Engineer: The target is the MannoseP isomerase/GMP-like beta-helix domain-containing protein from an Atribacteria bacterium.

Target sequence: MEKVSNRLVVKGDFSWDDIGSWTSMERIFPQDKDGNVVQGGHEGVDTKKCVIVNDEGLIVTIGLSDLVIVSSGDIKLIYPKKREGDLKKIIKSIANNEKYKKYL

Starting nanobody, numbered sequentially along the chain: QVQLVESGGGLVQAGGSLRLSCAASGSGIDILIMGWYRQAPGKQRDFLAVIFKSGGAFYADSVKGRFTISRDNAKNTAYLQMNSLKVEDTAVYYCAAVLADPDGTLYWGQGTQVTVSS

Backbone model:
């Protein structure tokens, strides 16, 4: 959804419309020595080639690679980078679940 | 292909503000992420901020709280509002964009000079 009224300050809210952007972050956002993109609180052991975005608190990873891990508000999204194309399936599943559709 | 054109650079006194713009042009473009980098003479290009199509934004620690990135998707334009400018912010500021294509191609603008005088 495009915003037309206020373009100055944008906080880092989660949006399902950002499908395709999380893995692409590796092309434009700095990577650490292990190839991770890290925004926010994170500590890792043997963590490589991950995109980790954390809006609050601490995410800890041990022995994980090639994942997208996004924590934003009430949403925790974790998936293998190569499965990013499958995110539409989970969105459809959530939309059809009365208990969870509020998270869309 | 996509062209990125930065504007809004110039000379400003320390403590002042500038607003940079980056207009993307091209046929049928769909831009996933827009961002800003800068490069001071003799230094490597430093990351500043990126913004997703949805408006989610991420910043380098060095500019967090002073710089704000935004975008207008209808105009394919990103903005960088720079406040409380310091002499250390003097650099050429570059716009970058990643397109929604299978290769995720990264494009760069030509840069705009920002000079902060004490």
């Amino acid at each position: 959804m495009e915003k037309v009224s206020n373009r100055l300050v944008v906080k880092g809210d989660f949006s399902w419309d950002d499908i395709g952007s999380w893995t692409s972050m590796e092309r434009i956002f700095p990577q650490d020595k292990d190839g991770n993109v890290v925004q926010g609180g994170h500590e890792g052991v043997d963590t490589k080639k991950c995109v980790i975005v954390n809006d609050e608190g601490l995410i800890v990873t041990i022995g994980l690679s090639d994942l997208v891990i996004v924590s934003s508000g009430d949403i925790k999204l974790i998936y293998p980078k190569k499965r990013e194309g499958d995110l539409k399936k989970i969105i459809k599943s959530i939309a059809n679940n009365e208990k969870y559709k509020k998270y869309l | 292909q996509v062209q990125l054109v930065e504007s809004g650079g110039g000379l400003v006194q320390a403590g002042g503000s500038l607003r940079l713009s980056c207009a993307a042009s091209g046929s049928g473009i769909d831009i996933l992420i827009m961002g800003w980098y800068r490069q001071a003479p003799g230094k490597q290009r430093d990351f500043l901020a990126v913004i997703f199509k949805s408006g989610g934004a991420f910043y380098a620690d060095s500019v967090k709280g002073r710089f704000t990135i935004s975008r207008d998707n209808a105009k394919n334009t990103a903005y960088l509002q720079m406040n409380s400018l310091k002499v250390e912010d003097t650099a050429v500021y570059y716009c970058a964009a990643v397109l929604a294509d299978p290769d995720g191609t990264l494009y760069w603008g030509q840069g705009t000079q920002v000079t902060v005088s004490s």

Analyst: Every structure and binding outcome here is a prediction from a modeled interface, not a measurement.

Engineer: If the binder carries Phe52Leu + Gly104Asp, does its binding to the target get stronger?

Analyst: Yes, it is predicted to get stronger, and this candidate becomes the parent. In CDR2, Phe52 lies against the target's Asp18, Ser21, Trp22 and Met25. The smaller leucine keeps Asp18 and Trp22, while the binder's Val50 picks up Met25. In CDR3, Asp104 retains the backbone hydrogen bond that glycine makes to the target's Arg27, rests against that residue and adds a hydrogen bond to Ser24. A better hydrophobic fit or the added polar contact could explain the gain, but the changes arrive together, so neither can take the credit.

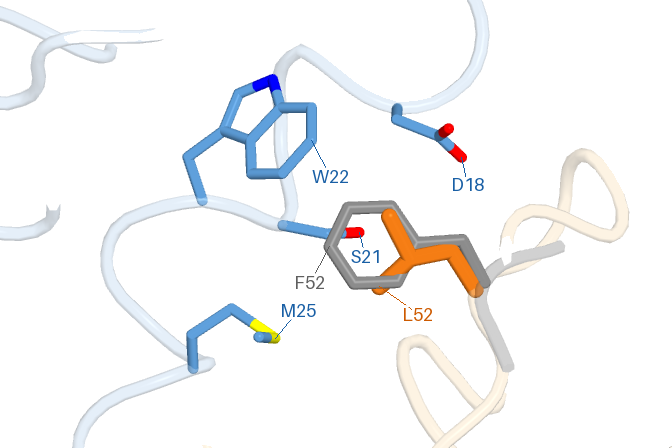
Phe52Leu beside the target's Asp18, Ser21, Trp22 and Met25, with the old side chain gray, the new one orange and target residues blue. Dashes in these pictures mark polar contacts in a single prediction; the text follows the consensus of the predictions, so the two can differ.

Engineer: If Ile33Met + Asp103Asn is the only difference from the parent, does binding remain the same?

Analyst: No, predicted binding decreases, so the parent stays. Ile33 in CDR1 touches Ser24, Met25 and Ile28 on a target helix. Methionine reaches Ser21 but lets go of Ile28, and the binder's Val50, Ala96 and Val98 also lose contacts. Asn103 in CDR3 keeps the backbone hydrogen bond to the target's Arg27. A flexible chain may fill this spot less well than branched isoleucine, though the pairing leaves that unproven.

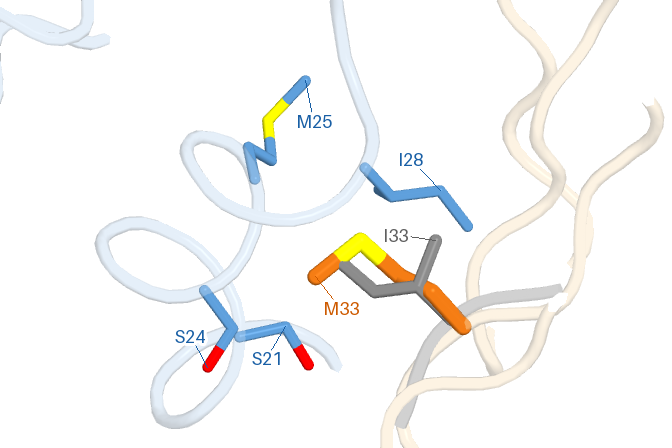
Ile33Met with the target's Ser21, Ser24, Met25 and Ile28.

Engineer: What does Ala96Gly do to the interaction with the target?

Analyst: Nothing notable; the modeled interaction holds, and the change is not kept. Ala96 in CDR3 rests its methyl group against the target's Ile28, which glycine only grazes. The binder's Phe58 meanwhile gains contact with the target's Phe29. Other binder side chains surround Ile28, so this methyl group seems dispensable.

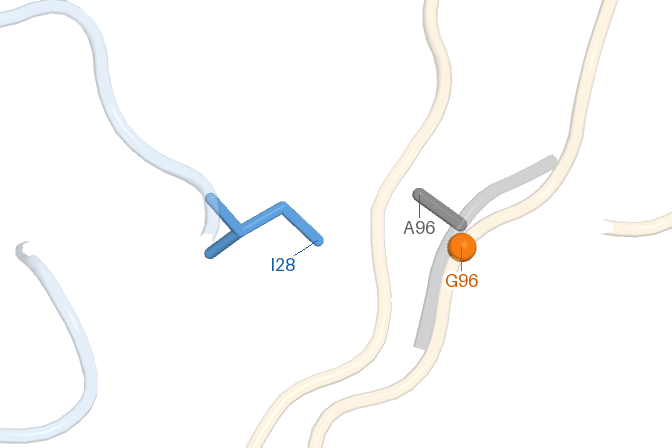
Ala96Gly next to the target's Ile28.

Engineer: Would you classify binding with Val50Ala as increased, decreased or unchanged?

Analyst: Increased, in the prediction, and this is the new parent. Val50 in CDR2 touches the target's Met25, Ile28 and Phe29, whereas alanine touches only Phe29. However, the binder's Ile33 and Phe58 now meet Phe29 too, although Asp104 eases away from the target's Arg27. Trimming the valine may let its neighbors settle more closely around the aromatic ring. A residue can touch less of the target and still improve the overall fit.

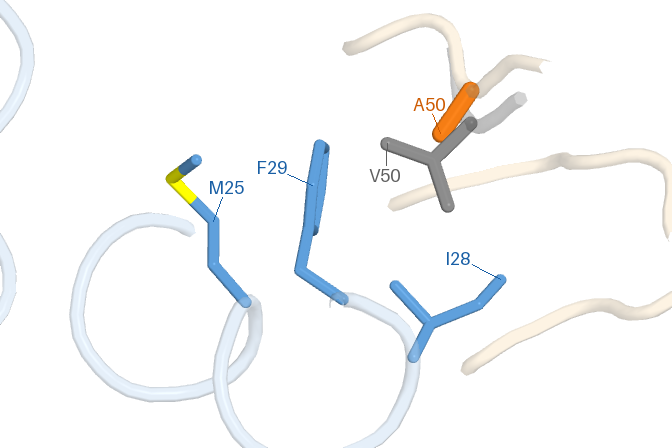
Val50Ala with the target's Met25, Ile28 and Phe29.

Engineer: Does Gly56Arg sacrifice binding strength?

Analyst: No, predicted strength improves, and the arginine is carried forward. Gly56 in CDR2 only brushes the target's Gly12. Arginine's long, positively charged side chain reaches the target's Asp55 for a salt bridge and Ser72 for a hydrogen bond. Elsewhere, the binder's Lys53 gains a backbone hydrogen bond to the target's Asp18, and framework Tyr37 settles against Ile28. The gain plausibly comes from giving a nearly idle position complementary polar partners.

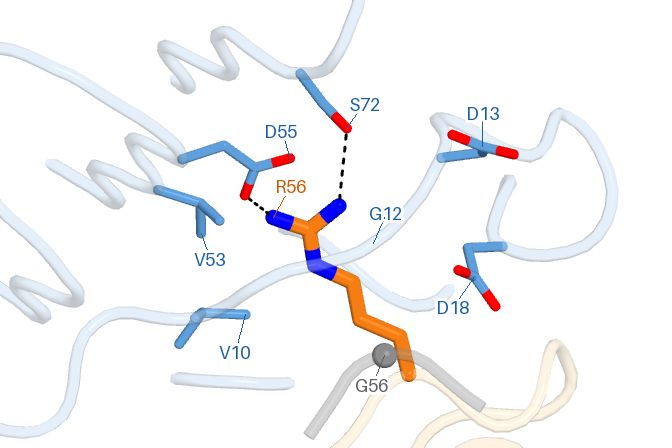
Gly56Arg among target residues including Gly12, Asp55 and Ser72.

Engineer: If the binder carries Asp104Ser, does binding get stronger?

Analyst: No, it is expected to stay about the same, so the parent keeps Asp104. Like aspartate, serine hydrogen-bonds to the target's Ser24 and holds the backbone bond to Arg27. The binder's Arg56 also picks up a bond to the backbone of the target's Gly12. A negative charge at 104 therefore looks unnecessary when a small polar side chain can make the same bonds.

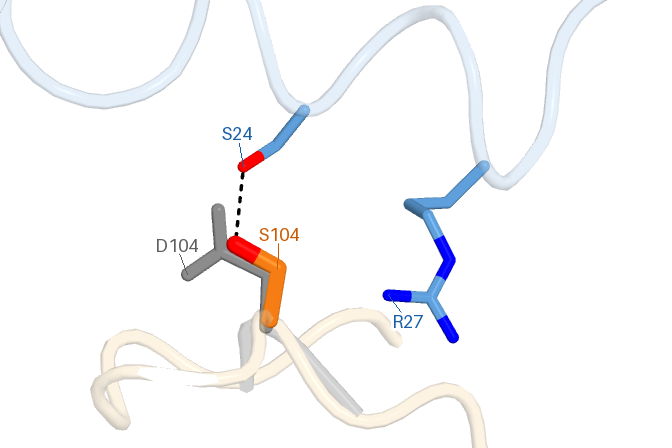
Asp104Ser beside the target's Ser24 and Arg27.

Engineer: With Leu32Tyr as the only difference from the parent, does binding remain the same?

Analyst: Yes, the prediction is essentially level, and the leucine stays. Leu32 in CDR1 sits against the target's Gly20, and tyrosine extends that contact to Ser21. These small target residues offer a ring little hydrophobic surface to bury, which may be why the extra reach brings no clear benefit.

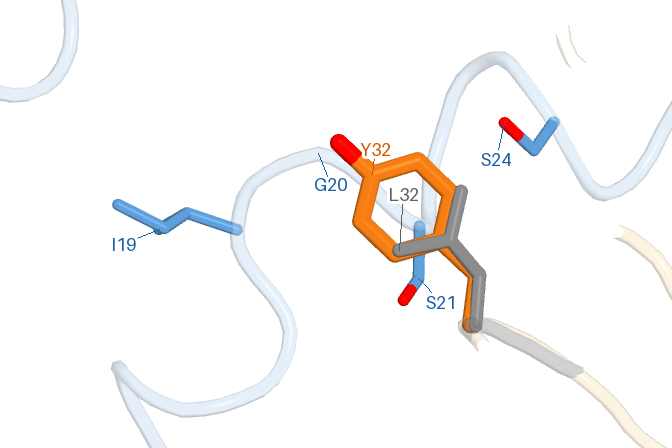
Leu32Tyr near the target's Ile19, Gly20, Ser21 and Ser24.

Engineer: What does Ser54Asn + Leu106Phe do to the interaction?

Analyst: It loosens the modeled interaction severely, and both changes are dropped. Ser54 in CDR2 hydrogen-bonds to the target's Asp18 through both side chain and backbone. Asparagine keeps a side-chain bond and touches the target's Ser15, but the backbone bond disappears, as does the one from the binder's Lys53. In CDR3, Phe106 adds the target's Arg27 to leucine's contact with Ile28, while the binder's Ala96 loses Ile28 and Val98 loses Arg27. Either larger side chain could be disturbing a close fit, and this candidate cannot separate them.

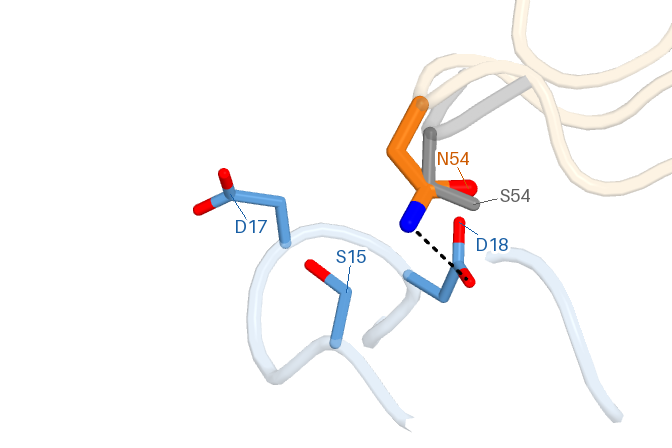
Ser54Asn with the target's Ser15, Asp17 and Asp18.

Engineer: Is binding with Val98Gln increased, decreased or unchanged?

Analyst: Decreased, by prediction, so the parent keeps its valine. Val98 in CDR3 lies against the target's Arg27 and Ile28; glutamine leaves both for Ser24. The binder's Leu32, Ile33 and Ala96 lose their respective contacts with Gly20, Phe29 and Ile28. A new salt bridge from the binder's Asp104 to Arg27 does not make up the difference. A longer, polar side chain probably suits this hydrophobic patch poorly.

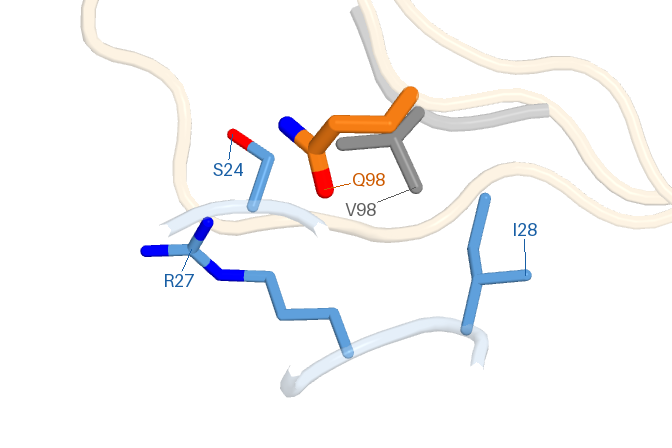
Val98Gln with the target's Ser24, Arg27 and Ile28.

Engineer: Does Asp103Tyr cost any binding strength?

Analyst: No, predicted strength is preserved, though the change is not adopted. Asp103 makes a backbone hydrogen bond to the target's Arg27, while tyrosine has no lasting contact with the target. That bond apparently contributes little, perhaps because the binder's neighboring Asp104 still holds Arg27.

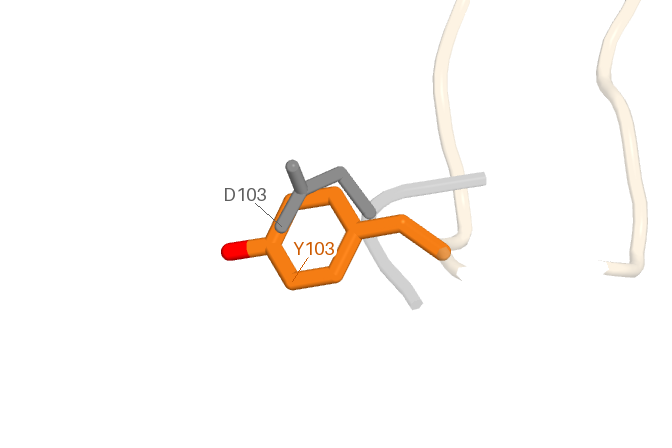
Asp103Tyr, with no target residue close enough to be drawn.

Engineer: If the binder carries Leu32Thr + Ile33His, does binding get stronger?

Analyst: No, it is predicted to weaken instead, and the parent stands. Thr32 touches the target's Ser21 in place of Gly20. His33 hydrogen-bonds to Ser24 and to the backbone of Ser21 and Met25, but gives up isoleucine's contact with Phe29, which the binder's Leu52 now touches. The binder also loses the bonds from Lys53 to Asp18 and from Asp104 to Ser24. Burying a polar ring may cost more than its new bonds repay, although the threonine could share the blame.

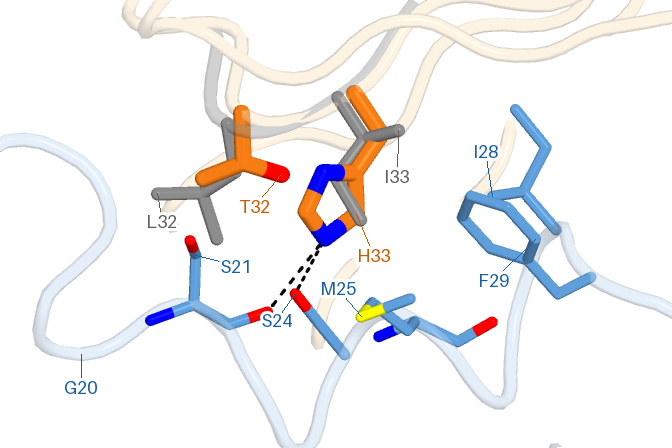
Leu32Thr + Ile33His with the target's Gly20, Ser21, Ser24, Met25, Ile28 and Phe29.

Engineer: If Asp103Trp is the only difference, does binding remain the same?

Analyst: Yes, computed binding is about the same, and the parent is unchanged. Tryptophan trades the backbone bond to the target's Arg27 for contact with Gly20 and Glu84, while the binder's Asp104 forms a salt bridge to Arg27. The gains may offset the loss, or this position may simply matter little.

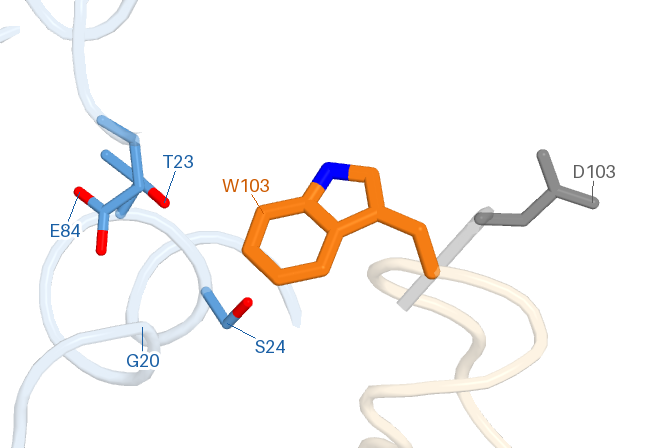
Asp103Trp near the target's Gly20, Thr23, Ser24 and Glu84.

Engineer: What does Asp103Ala do to the interaction?

Analyst: The predicted interaction holds, with no gain to carry forward. Alanine loses the backbone bond to the target's Arg27 and makes no persistent contact, while the binder's Asp104 leans against Arg27. With alanine, tyrosine and tryptophan all tolerated, position 103 appears to demand neither a particular size nor a charge.

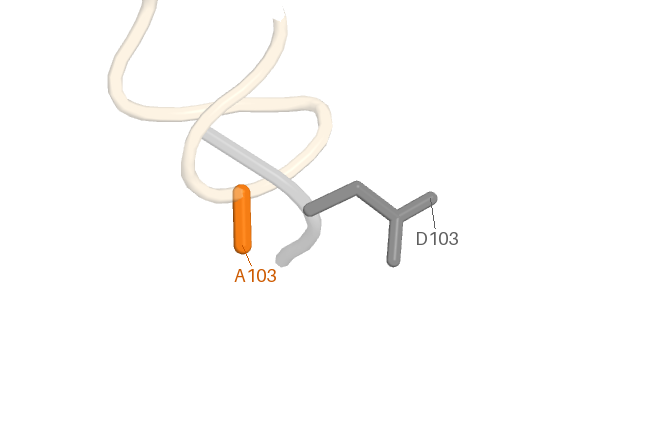
Asp103Ala, with no target residue near enough to be shown.

Engineer: How would you classify binding with Gly35Leu: increased, decreased or unchanged?

Analyst: Greatly decreased in the prediction, so the glycine stays. Gly35 in CDR1 scarcely reaches the target's Ile28, and leucine makes direct contact with it. But the binder's Ile33 loses Ser24, Met25 and Phe29 and shifts toward Ser21. New contacts from the binder's Lys53 to Asp17 and Asp104 to Arg27 do not rescue it. Glycine probably leaves room for the target helix, and filling that space pushes the surfaces out of register.

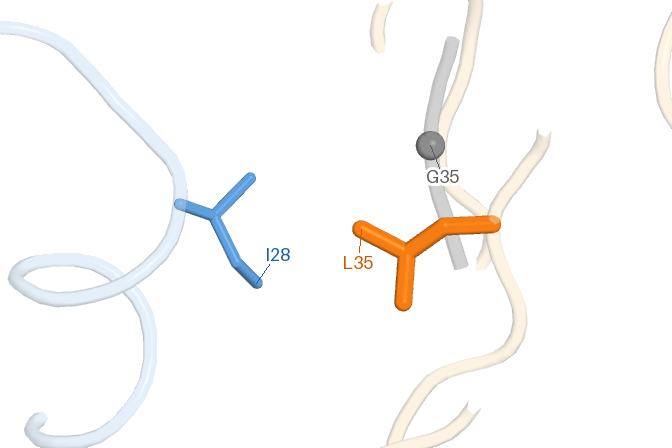
Gly35Leu beside the target's Ile28.

Engineer: Does Leu52Arg sacrifice binding strength?

Analyst: Yes, a great deal of predicted strength is lost, and Leu52 is retained. Arginine still touches the target's Asp18 and Trp22, and adds a salt bridge to Asp18 and hydrogen bonds to its backbone and to Ser21. The binder loses Lys53's backbone bond to Asp18 and Leu32's contact with Gly20. The contacts alone do not explain so large a drop. One possibility is that a bulky charged group is costly to bury beside Trp22.

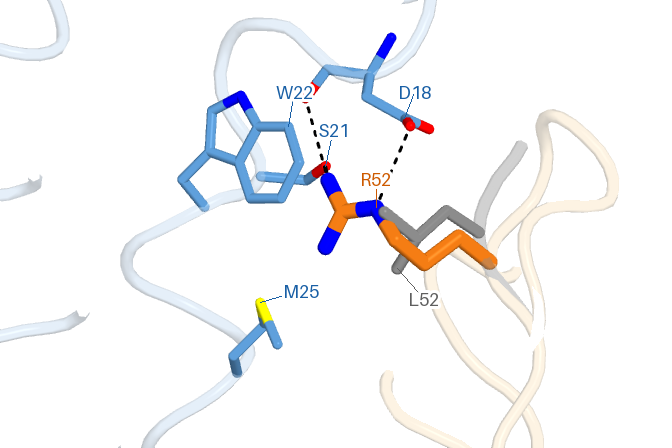
Leu52Arg with the target's Asp18, Ser21, Trp22 and Met25.

Engineer: If the binder carries Leu52Val + Phe58Leu, does binding get stronger?

Analyst: No, it is predicted to weaken sharply, and neither change is kept. Val52 touches the target's Asp18 and Ser21 but no longer reaches Trp22. Also in CDR2, Phe58 spans the target's Met25, Phe29, Gln39 and Val53, of which leucine keeps only Phe29 and Gln39. The binder's Lys53 loses its bond to Asp18, and Ala96 leaves Ile28. Shrinking both side chains likely leaves hydrophobic surface uncovered, though their separate shares are unknown.

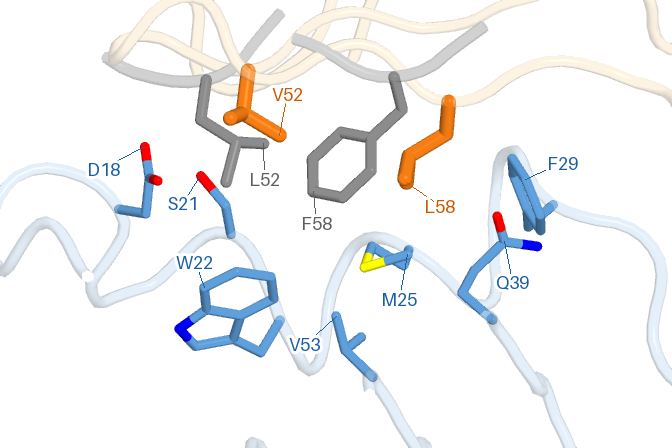
Leu52Val + Phe58Leu with the target's Asp18, Ser21, Trp22, Met25, Phe29, Gln39 and Val53.

Engineer: Which design comes out best overall?

Analyst: The one carrying Val50Ala + Phe52Leu + Gly56Arg + Gly104Asp. It is predicted to bind far better than the starting nanobody, with a confidently modeled interface.

Its sequence is: QVQLVESGGGLVQAGGSLRLSCAASGSGIDILIMGWYRQAPGKQRDFLAAILKSGRAFYADSVKGRFTISRDNAKNTAYLQMNSLKVEDTAVYYCAAVLADPDDTLYWGQGTQVTVSS

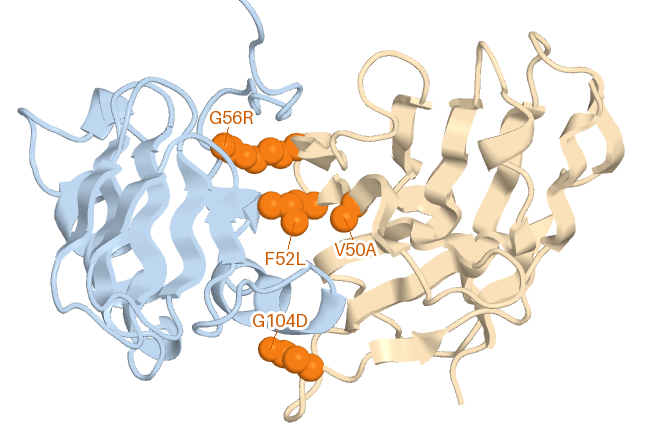
The whole final complex, with the target pale blue, the binder pale orange and the side chains that differ from the start as orange spheres.

Engineer: What does this target want from a binder?

Analyst: The predictions favor a close hydrophobic fit around the target's Trp22, Met25, Ile28 and Phe29. The binder supplies it through Ile33, Leu52, Phe58, Val98 and Leu106, supported by framework Tyr37 and Phe47, with small residues at 35 and 50 apparently leaving room. The evidence for 33, 58 and 106 comes only from paired changes.

Around that core, they favor arginine at binder position 56 to reach the target's Asp55 and Ser72, intact bonds from the binder's Lys53 and Ser54 to Asp18, and aspartate or serine at 104 for Ser24 and Arg27. Binder position 103 is permissive, 32 accepts tyrosine and 96 accepts glycine.

They argue against bulk at 35, arginine at 52, glutamine at 98, and shrinking 52 and 58 together. Added hydrogen bonds and salt bridges appear to help only when the hydrophobic fit survives.